Designing a minibinder against a TetR-type helix-turn-helix protein

This site on an HTH TetR-type domain-containing protein from Alphaproteobacteria mixes several kinds of chemistry. A tyrosine and a methionine offer nonpolar surface, while the hydroxyl groups, backbone amides and basic side chains around them need polar partners if they are to be covered. A small helical binder has to serve both needs at once. All structures and binding effects here are computational predictions, with no experimental measurements behind them.

Target sequence: MRPNKKDELVSKALEVFYRDGFHATGMDKLVVETGVSKTSMYKHFRTKDDLILAALELRDRNFREWFLNRVAEMADTPEGQLIAGFDALAEWFEEDNYRGCMFIKACSEFQEADHPIHQQAARHKQILLEHLTGLAKAAGAKDPDCLGSQMLLLKEGAIVSSVLINSGAPARDAKAAAQVLLDQALGHQAA

Starting binder: MSEKRKRLIEIAKRMIEEGKIPEEDKDLMLDVLEEMVDKETAERLADAGLTNDGAEVLRILLS

In silico complex, binder last:
């Protein structure tokens, strides 16, 4: 299926925003990198923020689809999938274009809580939290909300740390911590 | 100057107060852009619209 011009614009803009940041990517750079004039961009998006929102929506769908599918390939059980998420992160950290989490970057650049871009980034993380909490509940955790929140914290910490130290090792370290928390939450150790 | 441009000038004054063009008026900006012959000026106006720069919209339309 051939993508339309709007989808091509969004896909190319996503790559530039992810690589270079949102505020630092001015309209002139977007023209050069996408090959789309400002007047043509206006036909699809009335503001740069609207283009950013579209790029984040595309990233959210693509990342979530990949992450959930990869985790399901790695493990058959909810408790296995909670841990496999860190193996999926390790694979992601090794990608040539890996530059951390676009949604953490969006929150950093759009700090007002009522800004639509901030809200979209928050919604992305809320959806992931709900998924992790669902896995914790399906695994039979004593306090699924607590375990789900802990898993998200470890995932976010691994992402931030991997960028800060330029290394995939935080995924392994987060996985080790996650296993301890999971075992405790399930009563698998000296309950 | 067309009636669309006169209306957009009034909207640009409100953009300065609010920091963005009202959603219902964004199609008017597109209509004005499509009427423009000078490509460089059209790119400036589109940039101003995309970046919510009401002062630049006024400078373009009033000059």
């Amino acid at each position: 299926m051939r993508p339309n011009k709007k989808d091509e614009l969004v896909s190319k803009a996503l790559e530039v925003f992810y690589r270079d940041g949102f505020h630092a990517t001015g309209m002139d750079k977007l023209v050069v990198e996408t090959g789309v004039s400002k007047t043509s961009m206006y036909k699809h998006f009335r503001t740069k923020d609207d283009l950013i929102l579209a790029a984040l929506e595309l990233r959210d769908r693509n990342f979530r689809e990949w992450f959930l599918n990869r985790v399901a390939e790695m493990a058959d059980t909810p408790e296995g999938q909670l841990i496999a998420g860190f193996d999926a992160l390790a694979e992601w950290f090794e990608e040539d274009n890996y530059r951390g989490c676009m949604f953490i970057k969006a929150c950093s650049e759009f700090q007002e809580a009522d800004h639509p871009i901030h809200q979209q980034a928050a919604r992305h993380k809320q959806i992931l939290l709900e998924h992790l909490t669902g896995l914790a509940k399906a695994a039979g955790a004593k306090d699924p909300d607590c375990l789900g929140s802990q898993m998200l914290l470890l995932k976010e910490g691994a992402i931030v740390s991997s960028v800060l130290i330029n290394s995939g090792a935080p995924a392994r370290d987060a996985k080790a911590a996650a296993q301890v928390l999971l075992d405790q939450a399930l009563g698998h150790q000296a309950a | 100057m067309s009636e669309k441009r006169k209306r957009l000038i009034e909207i640009a004054k409100r953009m300065i107060e609010e920091g963005k063009i009202p959603e219902e008026d964004k199609d008017l900006m597109l209509d004005v852009l499509e009427e423009m012959v000078d490509k460089e000026t059209a790119e400036r106006l589109a940039d101003a619209g995309l970046t919510n720069d009401g002062a630049e919209v006024l400078r373009i339309l009033l000059s």

At the start, binder helix 2 lies over target Tyr42 and Arg46, while helix 3 covers target Met27, Ser37, Lys38 and Thr39. Each round mutates the incumbent, the best design so far. Mutations always refer to the binder.

Round 1 tests Ile21Met/Leu30Tyr/Glu43Tyr, which ranks far lower than the start. No reliable binding arrangement emerges. Loop residue Ile21 only grazes target Tyr42, but Leu30 in helix 2 rests against it, and Glu43 in helix 3 hydrogen-bonds to target Thr39 and the Lys38 and Thr39 backbone. Tyrosine probably cannot replace that carboxylate.

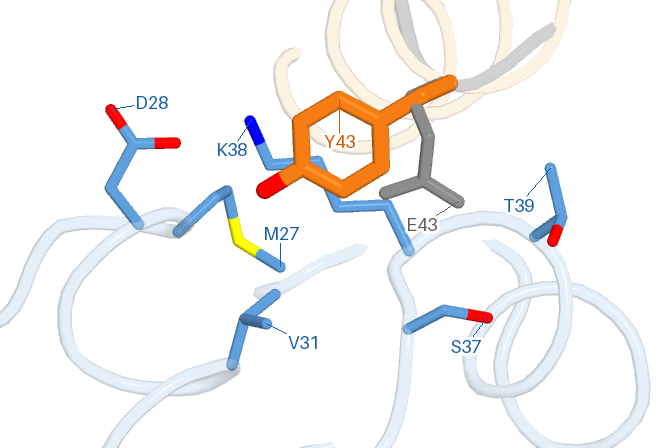
Glu43Tyr overlaid on the earlier pose near target Ser37, Lys38 and Thr39, with the old side chain gray, the new one orange and target residues blue. These views use one predicted model apiece and draw its polar contacts as dashes; the text goes by what most predictions agree on, which may be fewer bonds.

In round 2, Asp27Tyr/Leu50Trp ranks far lower. Helix 2 trades the Asp27 salt bridge to target Arg46 for simple contact, and binder Lys26 loses its bridge to target Asp50. In helix 3, Leu50 sits among target Met27, Lys38, Tyr42 and Thr47. Tryptophan reaches further, to target Met41 and Leu51, but gives up leucine's backbone hydrogen bond to target Lys48.

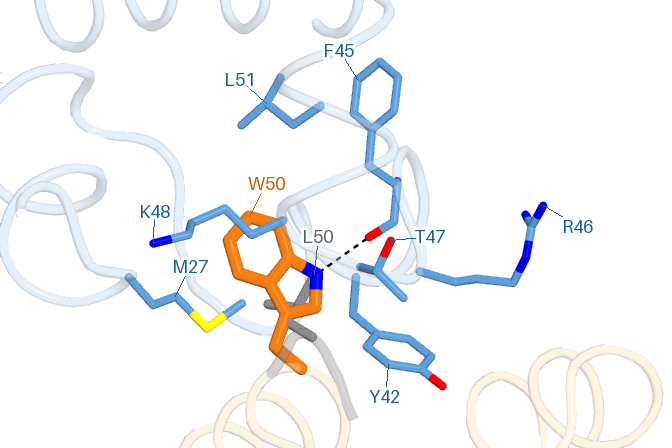
Leu50Trp among target Met27, Tyr42, Phe45 and Lys48.

Round 3, Glu34Lys/Leu50Glu, falls far below the incumbent, and its placement is uncertain. Glu34 in helix 2 only brushes target Lys43. The likelier cost is putting a charge into the largely nonpolar pocket that holds Leu50.

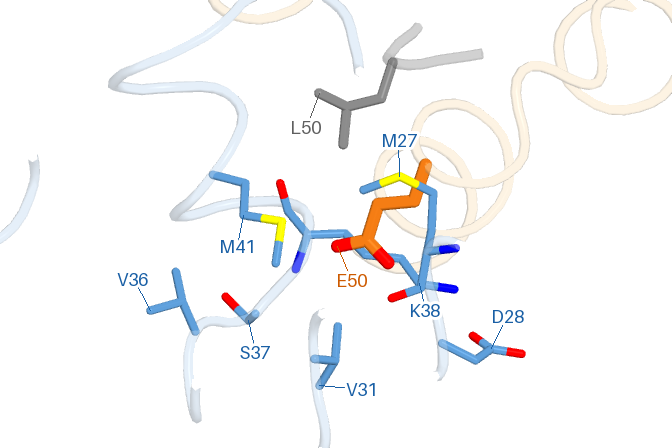
Leu50Glu overlaid on the earlier pose near target Met27, Lys38 and Met41.

Met29Leu/Leu50Thr, in round 4, ranks far lower and yields no dependable complex. Met29 in helix 2 leans on target Tyr42. Branched leucine may fit there less well, and threonine may be too short and polar to fill Leu50's pocket.

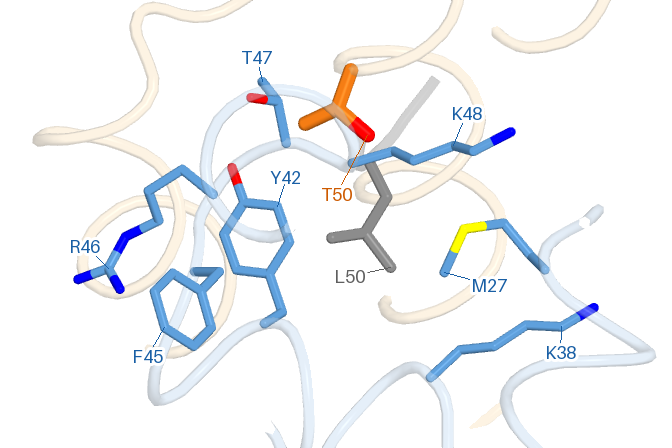
Leu50Thr overlaid on the earlier pose near target Met27, Tyr42 and Lys48.

Round 5 brings Ile21Ala/Gly49Met, which ranks higher and becomes the incumbent. Gly49 in helix 3 hardly reaches the target, whereas methionine lies against target Tyr42. Ala21 makes a backbone hydrogen bond to target Arg46, and binder Lys26 now meets Tyr42 too. Better cover of the ring plausibly outweighs the lost salt bridges from binder Lys26 and Asp27, though neither mutation is tested alone.

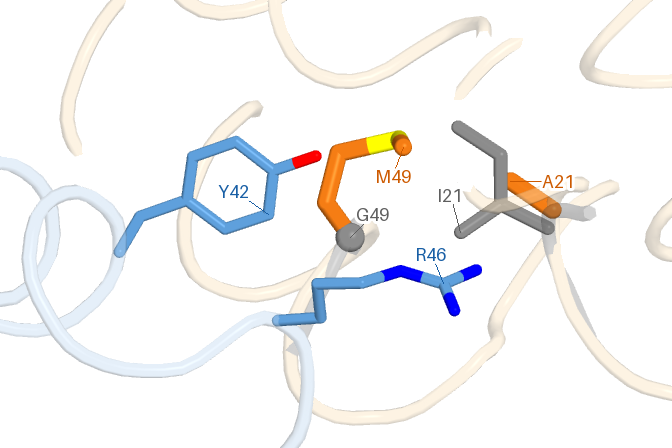
Gly49Met and Ile21Ala beside target Tyr42 and Arg46.

With Glu23Lys/Lys26Glu/Leu30Ala, round 6 ranks higher, and all three helix 2 mutations carry forward. Position 23 lets go of target Arg46, while Glu26 keeps touching it but leaves Tyr42. Ala30 retains leucine's contact with target Tyr42 and drops the one with Lys43. Binder Asp27 regains its salt bridge to Arg46, perhaps helped by having an acid rather than a base next door.

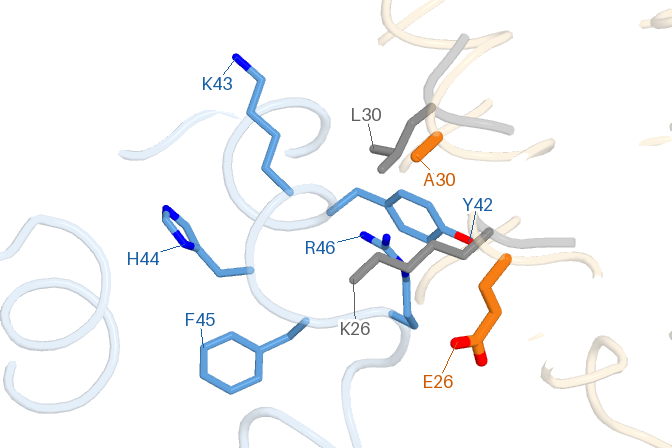
Lys26Glu and Leu30Ala near target Tyr42, Lys43 and Arg46.

Round 7, Glu26Lys/Ala46Ser/Leu50Phe, ranks lower. Lys26 adds a backbone hydrogen bond to target Tyr42. In helix 3, Ala46 lies against target Lys38 and Thr39, and serine adds a hydrogen bond to the latter. Phe50 keeps the bond to target Lys48 and reaches Met41 and Phe45, but leaves Lys38, while binder Thr51 loses target Met27. The added contacts do not explain the drop, though a positive charge returning beside target Arg46 may contribute.

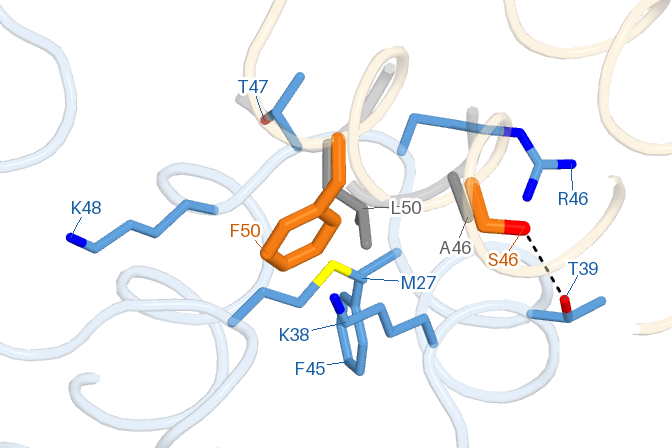
Leu50Phe and Ala46Ser near target Met27, Lys38, Thr39 and Phe45.

Glu26Leu/Ala46Trp/Leu50Thr ranks far lower in round 8, with no trustworthy binding mode. The variant removes an acid beside target Arg46, shortens the pocket residue, and puts an indole where only a methyl group faced target Lys38 and Thr39, probably crowding them.

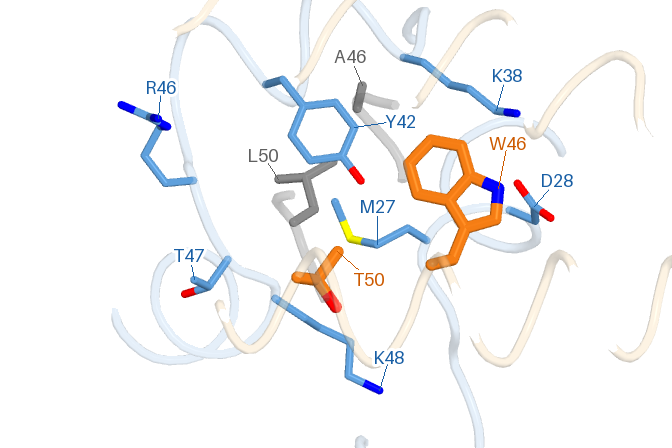
Leu50Thr and Ala46Trp near target Met27, Lys38 and Tyr42.

In round 9, Glu18Asn/Val37Gly ranks higher and takes over as incumbent. Neither position 18 in helix 1 nor position 37 in a loop holds a lasting contact with the target, before or after. Elsewhere, binder Glu26 gains a backbone hydrogen bond to target Tyr42, and binder Lys23 approaches the like-charged Arg46. Any benefit seems indirect, perhaps through how the helices settle.

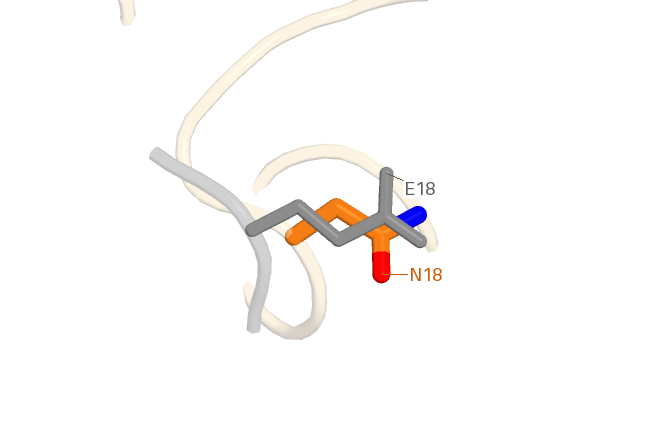
Glu18Asn, with no target residue close enough to be drawn.

Round 10 tries Lys23Asn/Glu26Pro and lands far lower. Asn23 removes the like-charge pairing with target Arg46, but Pro26 swaps the hydrogen bond to target Tyr42 for a backbone bond to Arg46. Proline also lacks both the negative charge and an amide hydrogen, and may distort helix 2.

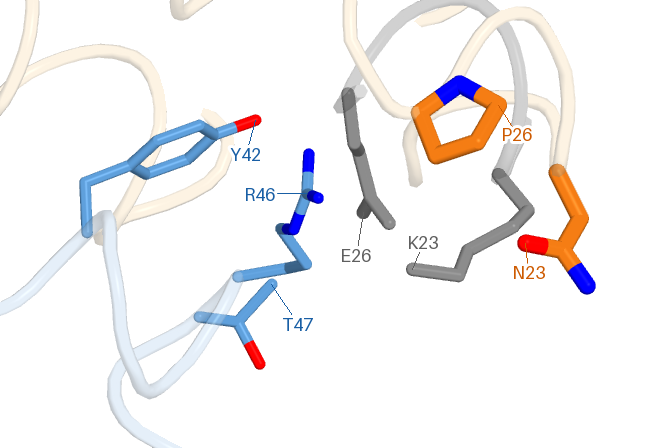
Glu26Pro and Lys23Asn near target Tyr42 and Arg46.

Round 11's Glu26Thr/Met29Leu/Ala46Ser ranks far lower, and the binder finds no well-defined position. Glu26 and Met29 both engage target Tyr42, so branched replacements may disturb its surroundings, while serine adds polarity against target Lys38 and Thr39.

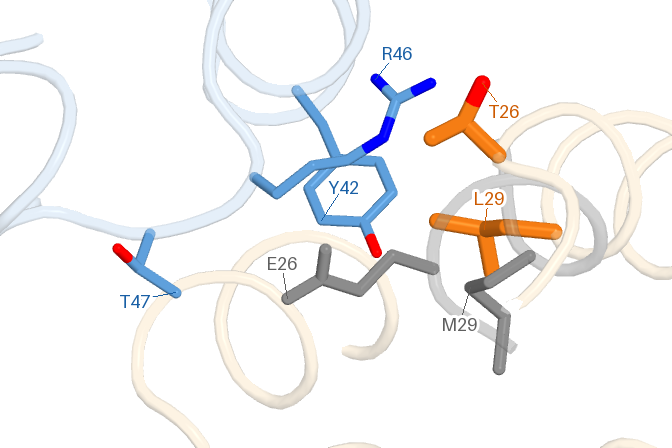
Glu26Thr and Met29Leu overlaid on the earlier pose near target Tyr42 and Arg46.

For Asp27Thr/Ala46Gly/Leu50Met, round 12 returns a far lower rank and no credible docking. Threonine cannot form the salt bridge to target Arg46, glycine removes the methyl facing target Thr39 and may loosen helix 3, and methionine is more flexible than leucine in the pocket.

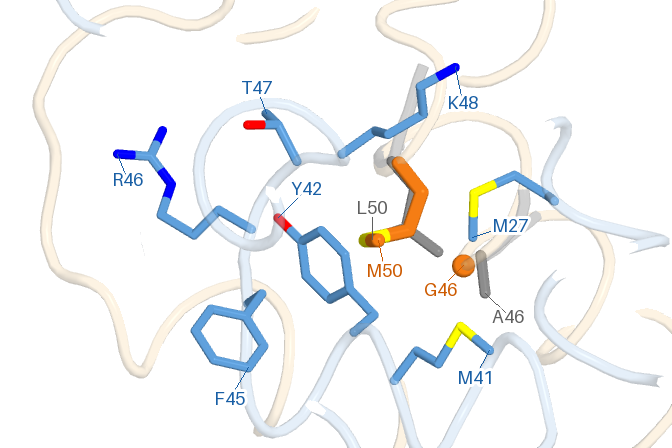
Leu50Met and Ala46Gly near target Met27, Met41 and Tyr42.

Round 13, Glu34Tyr/Ala42His, ranks far lower, again without a reliable complex. Glu34 makes no persistent target contact, and Ala42 in helix 3 only skims target Thr39. Lost contacts explain little here, though the rings may be too bulky for the rim.

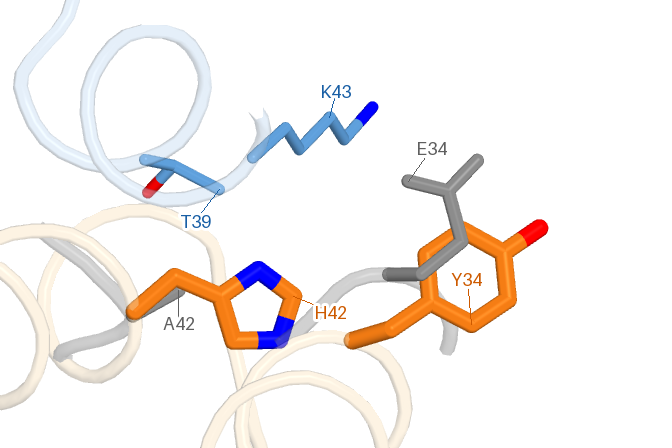
Glu34Tyr and Ala42His near target Thr39 and Lys43.

Ala30Val/Glu34Arg ranks far lower in round 14. Valine still touches target Tyr42 and Arg34 stays clear of the target, but binder Glu26 loses its hydrogen bond to Tyr42, and binder Lys23 moves away from target Arg46. Extra bulk may shift helix 2, and arginine may be unwelcome near a basic surface.

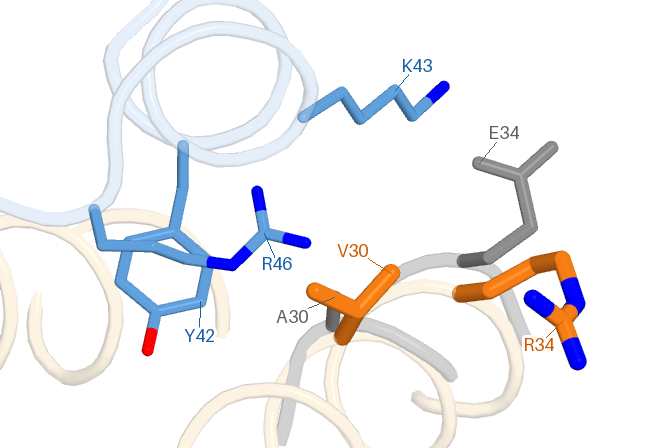
Ala30Val and Glu34Arg near target Tyr42, Lys43 and Arg46.

In round 15, Glu26Phe/Leu50Ala ranks far lower and cannot be placed with confidence. Phenylalanine removes the acid beside target Arg46, and alanine presumably leaves the space between target Met27 and Tyr42 unfilled.

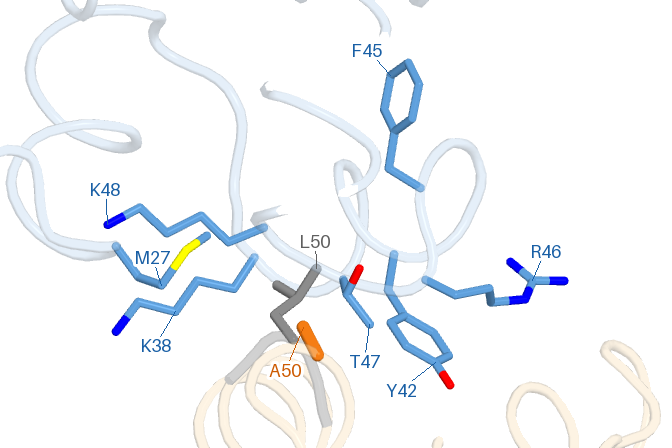
Leu50Ala overlaid on the earlier pose near target Met27, Lys38 and Tyr42.

Round 16 pairs Glu43Asp/Leu50Trp and ranks far lower. Glu43 hydrogen-bonds to target Ser37, Thr39 and the nearby backbone, whereas aspartate, one carbon shorter, keeps only contact with Lys38. Trp50 reaches target Met41 and Leu51 and this time retains the Lys48 bond. Yet binder Met29 and the Glu26 hydrogen bond both disengage from target Tyr42, and Glu26 nears the like-charged target Asp50, suggesting a displaced binder.

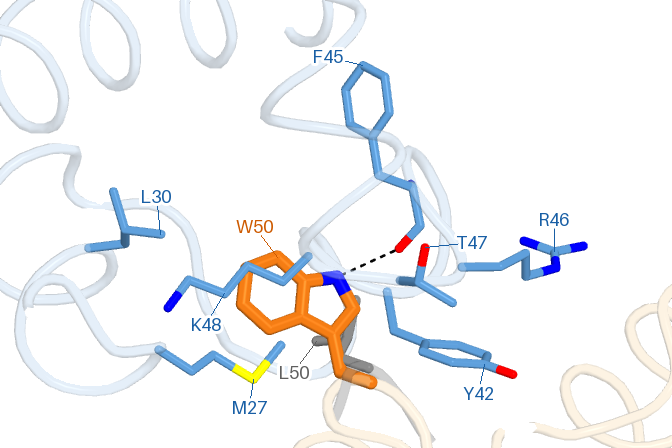
Leu50Trp among target Met27, Leu30, Tyr42 and Phe45.

Ala30Ile/Met49Ile/Leu50Ala puts round 17 far lower, with the binding geometry unresolved. All three original residues touch target Tyr42. Stiff, branched isoleucines may crowd the ring while alanine empties the adjoining pocket.

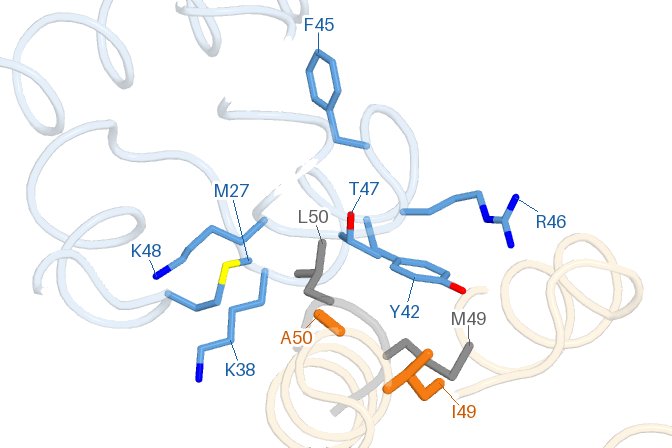
Leu50Ala and Met49Ile near target Met27, Lys38 and Tyr42.

Round 18, Ala30Leu/Met49Ile, ranks far lower. Both new residues still meet target Tyr42, Leu30 regains target Lys43, and binder Glu26 forms a salt bridge with target Arg46. Binder Glu43, however, loses its hydrogen bond to target Ser37. That hints at a shifted fit, but the contacts do not account for so large a drop.

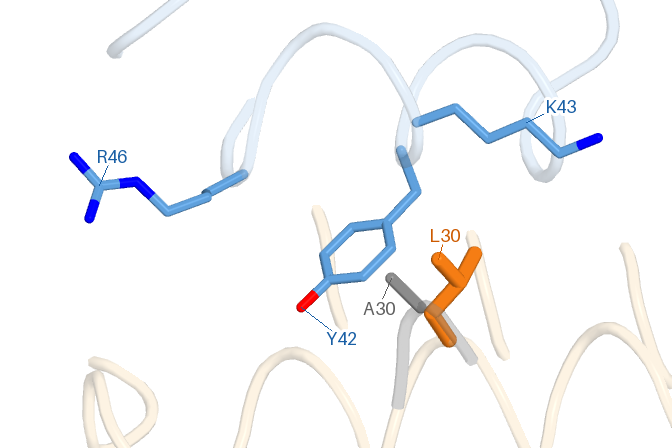
Ala30Leu near target Tyr42, Lys43 and Arg46.

The best design overall is the round 9 incumbent, carrying Glu18Asn/Ile21Ala/Glu23Lys/Lys26Glu/Leu30Ala/Val37Gly/Gly49Met. It ranks far higher than the start, and its interface is confidently predicted.

Final binder: MSEKRKRLIEIAKRMIENGKAPKEDEDLMADVLEEMGDKETAERLADAMLTNDGAEVLRILLS

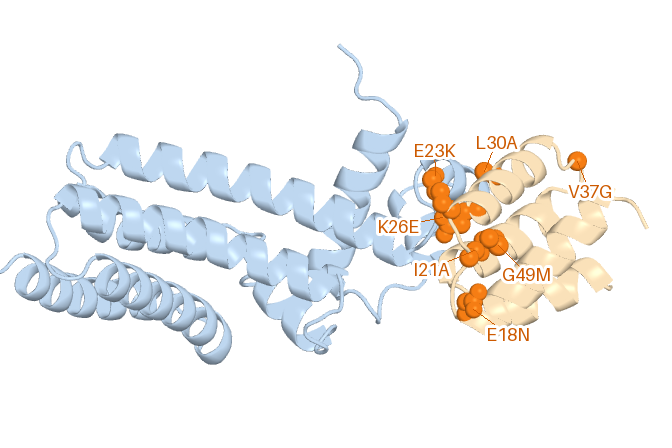
The whole final complex, with the target pale blue, the binder pale orange and side chains that differ from the start as orange spheres.

Because every round combines mutations, the preferences at single positions are inferences. The predictions favor a nonpolar cradle for target Tyr42, made of binder Met29, Leu33, a small Ala30 and a flexible Met49. Beside it they favor leucine at binder position 50, filling the pocket by target Met27 and bonding through its backbone to target Lys48. Every variant with a smaller, polar, more flexible or aromatic residue there ranks lower.

Around this core, the predictions favor acids: binder Glu26 and Asp27 by target Arg46, binder Asp47 paired with target Lys38, and a full-length Glu43 reaching target Ser37, Thr39 and their stretch of backbone. Binder position 46 fares best as alanine. The changes to avoid appear to be shortening Glu43, removing the acids near target Arg46, placing proline in helix 2, and adding bulk at binder positions 30, 42 or 46, since extra contacts alone do not secure a better predicted fit.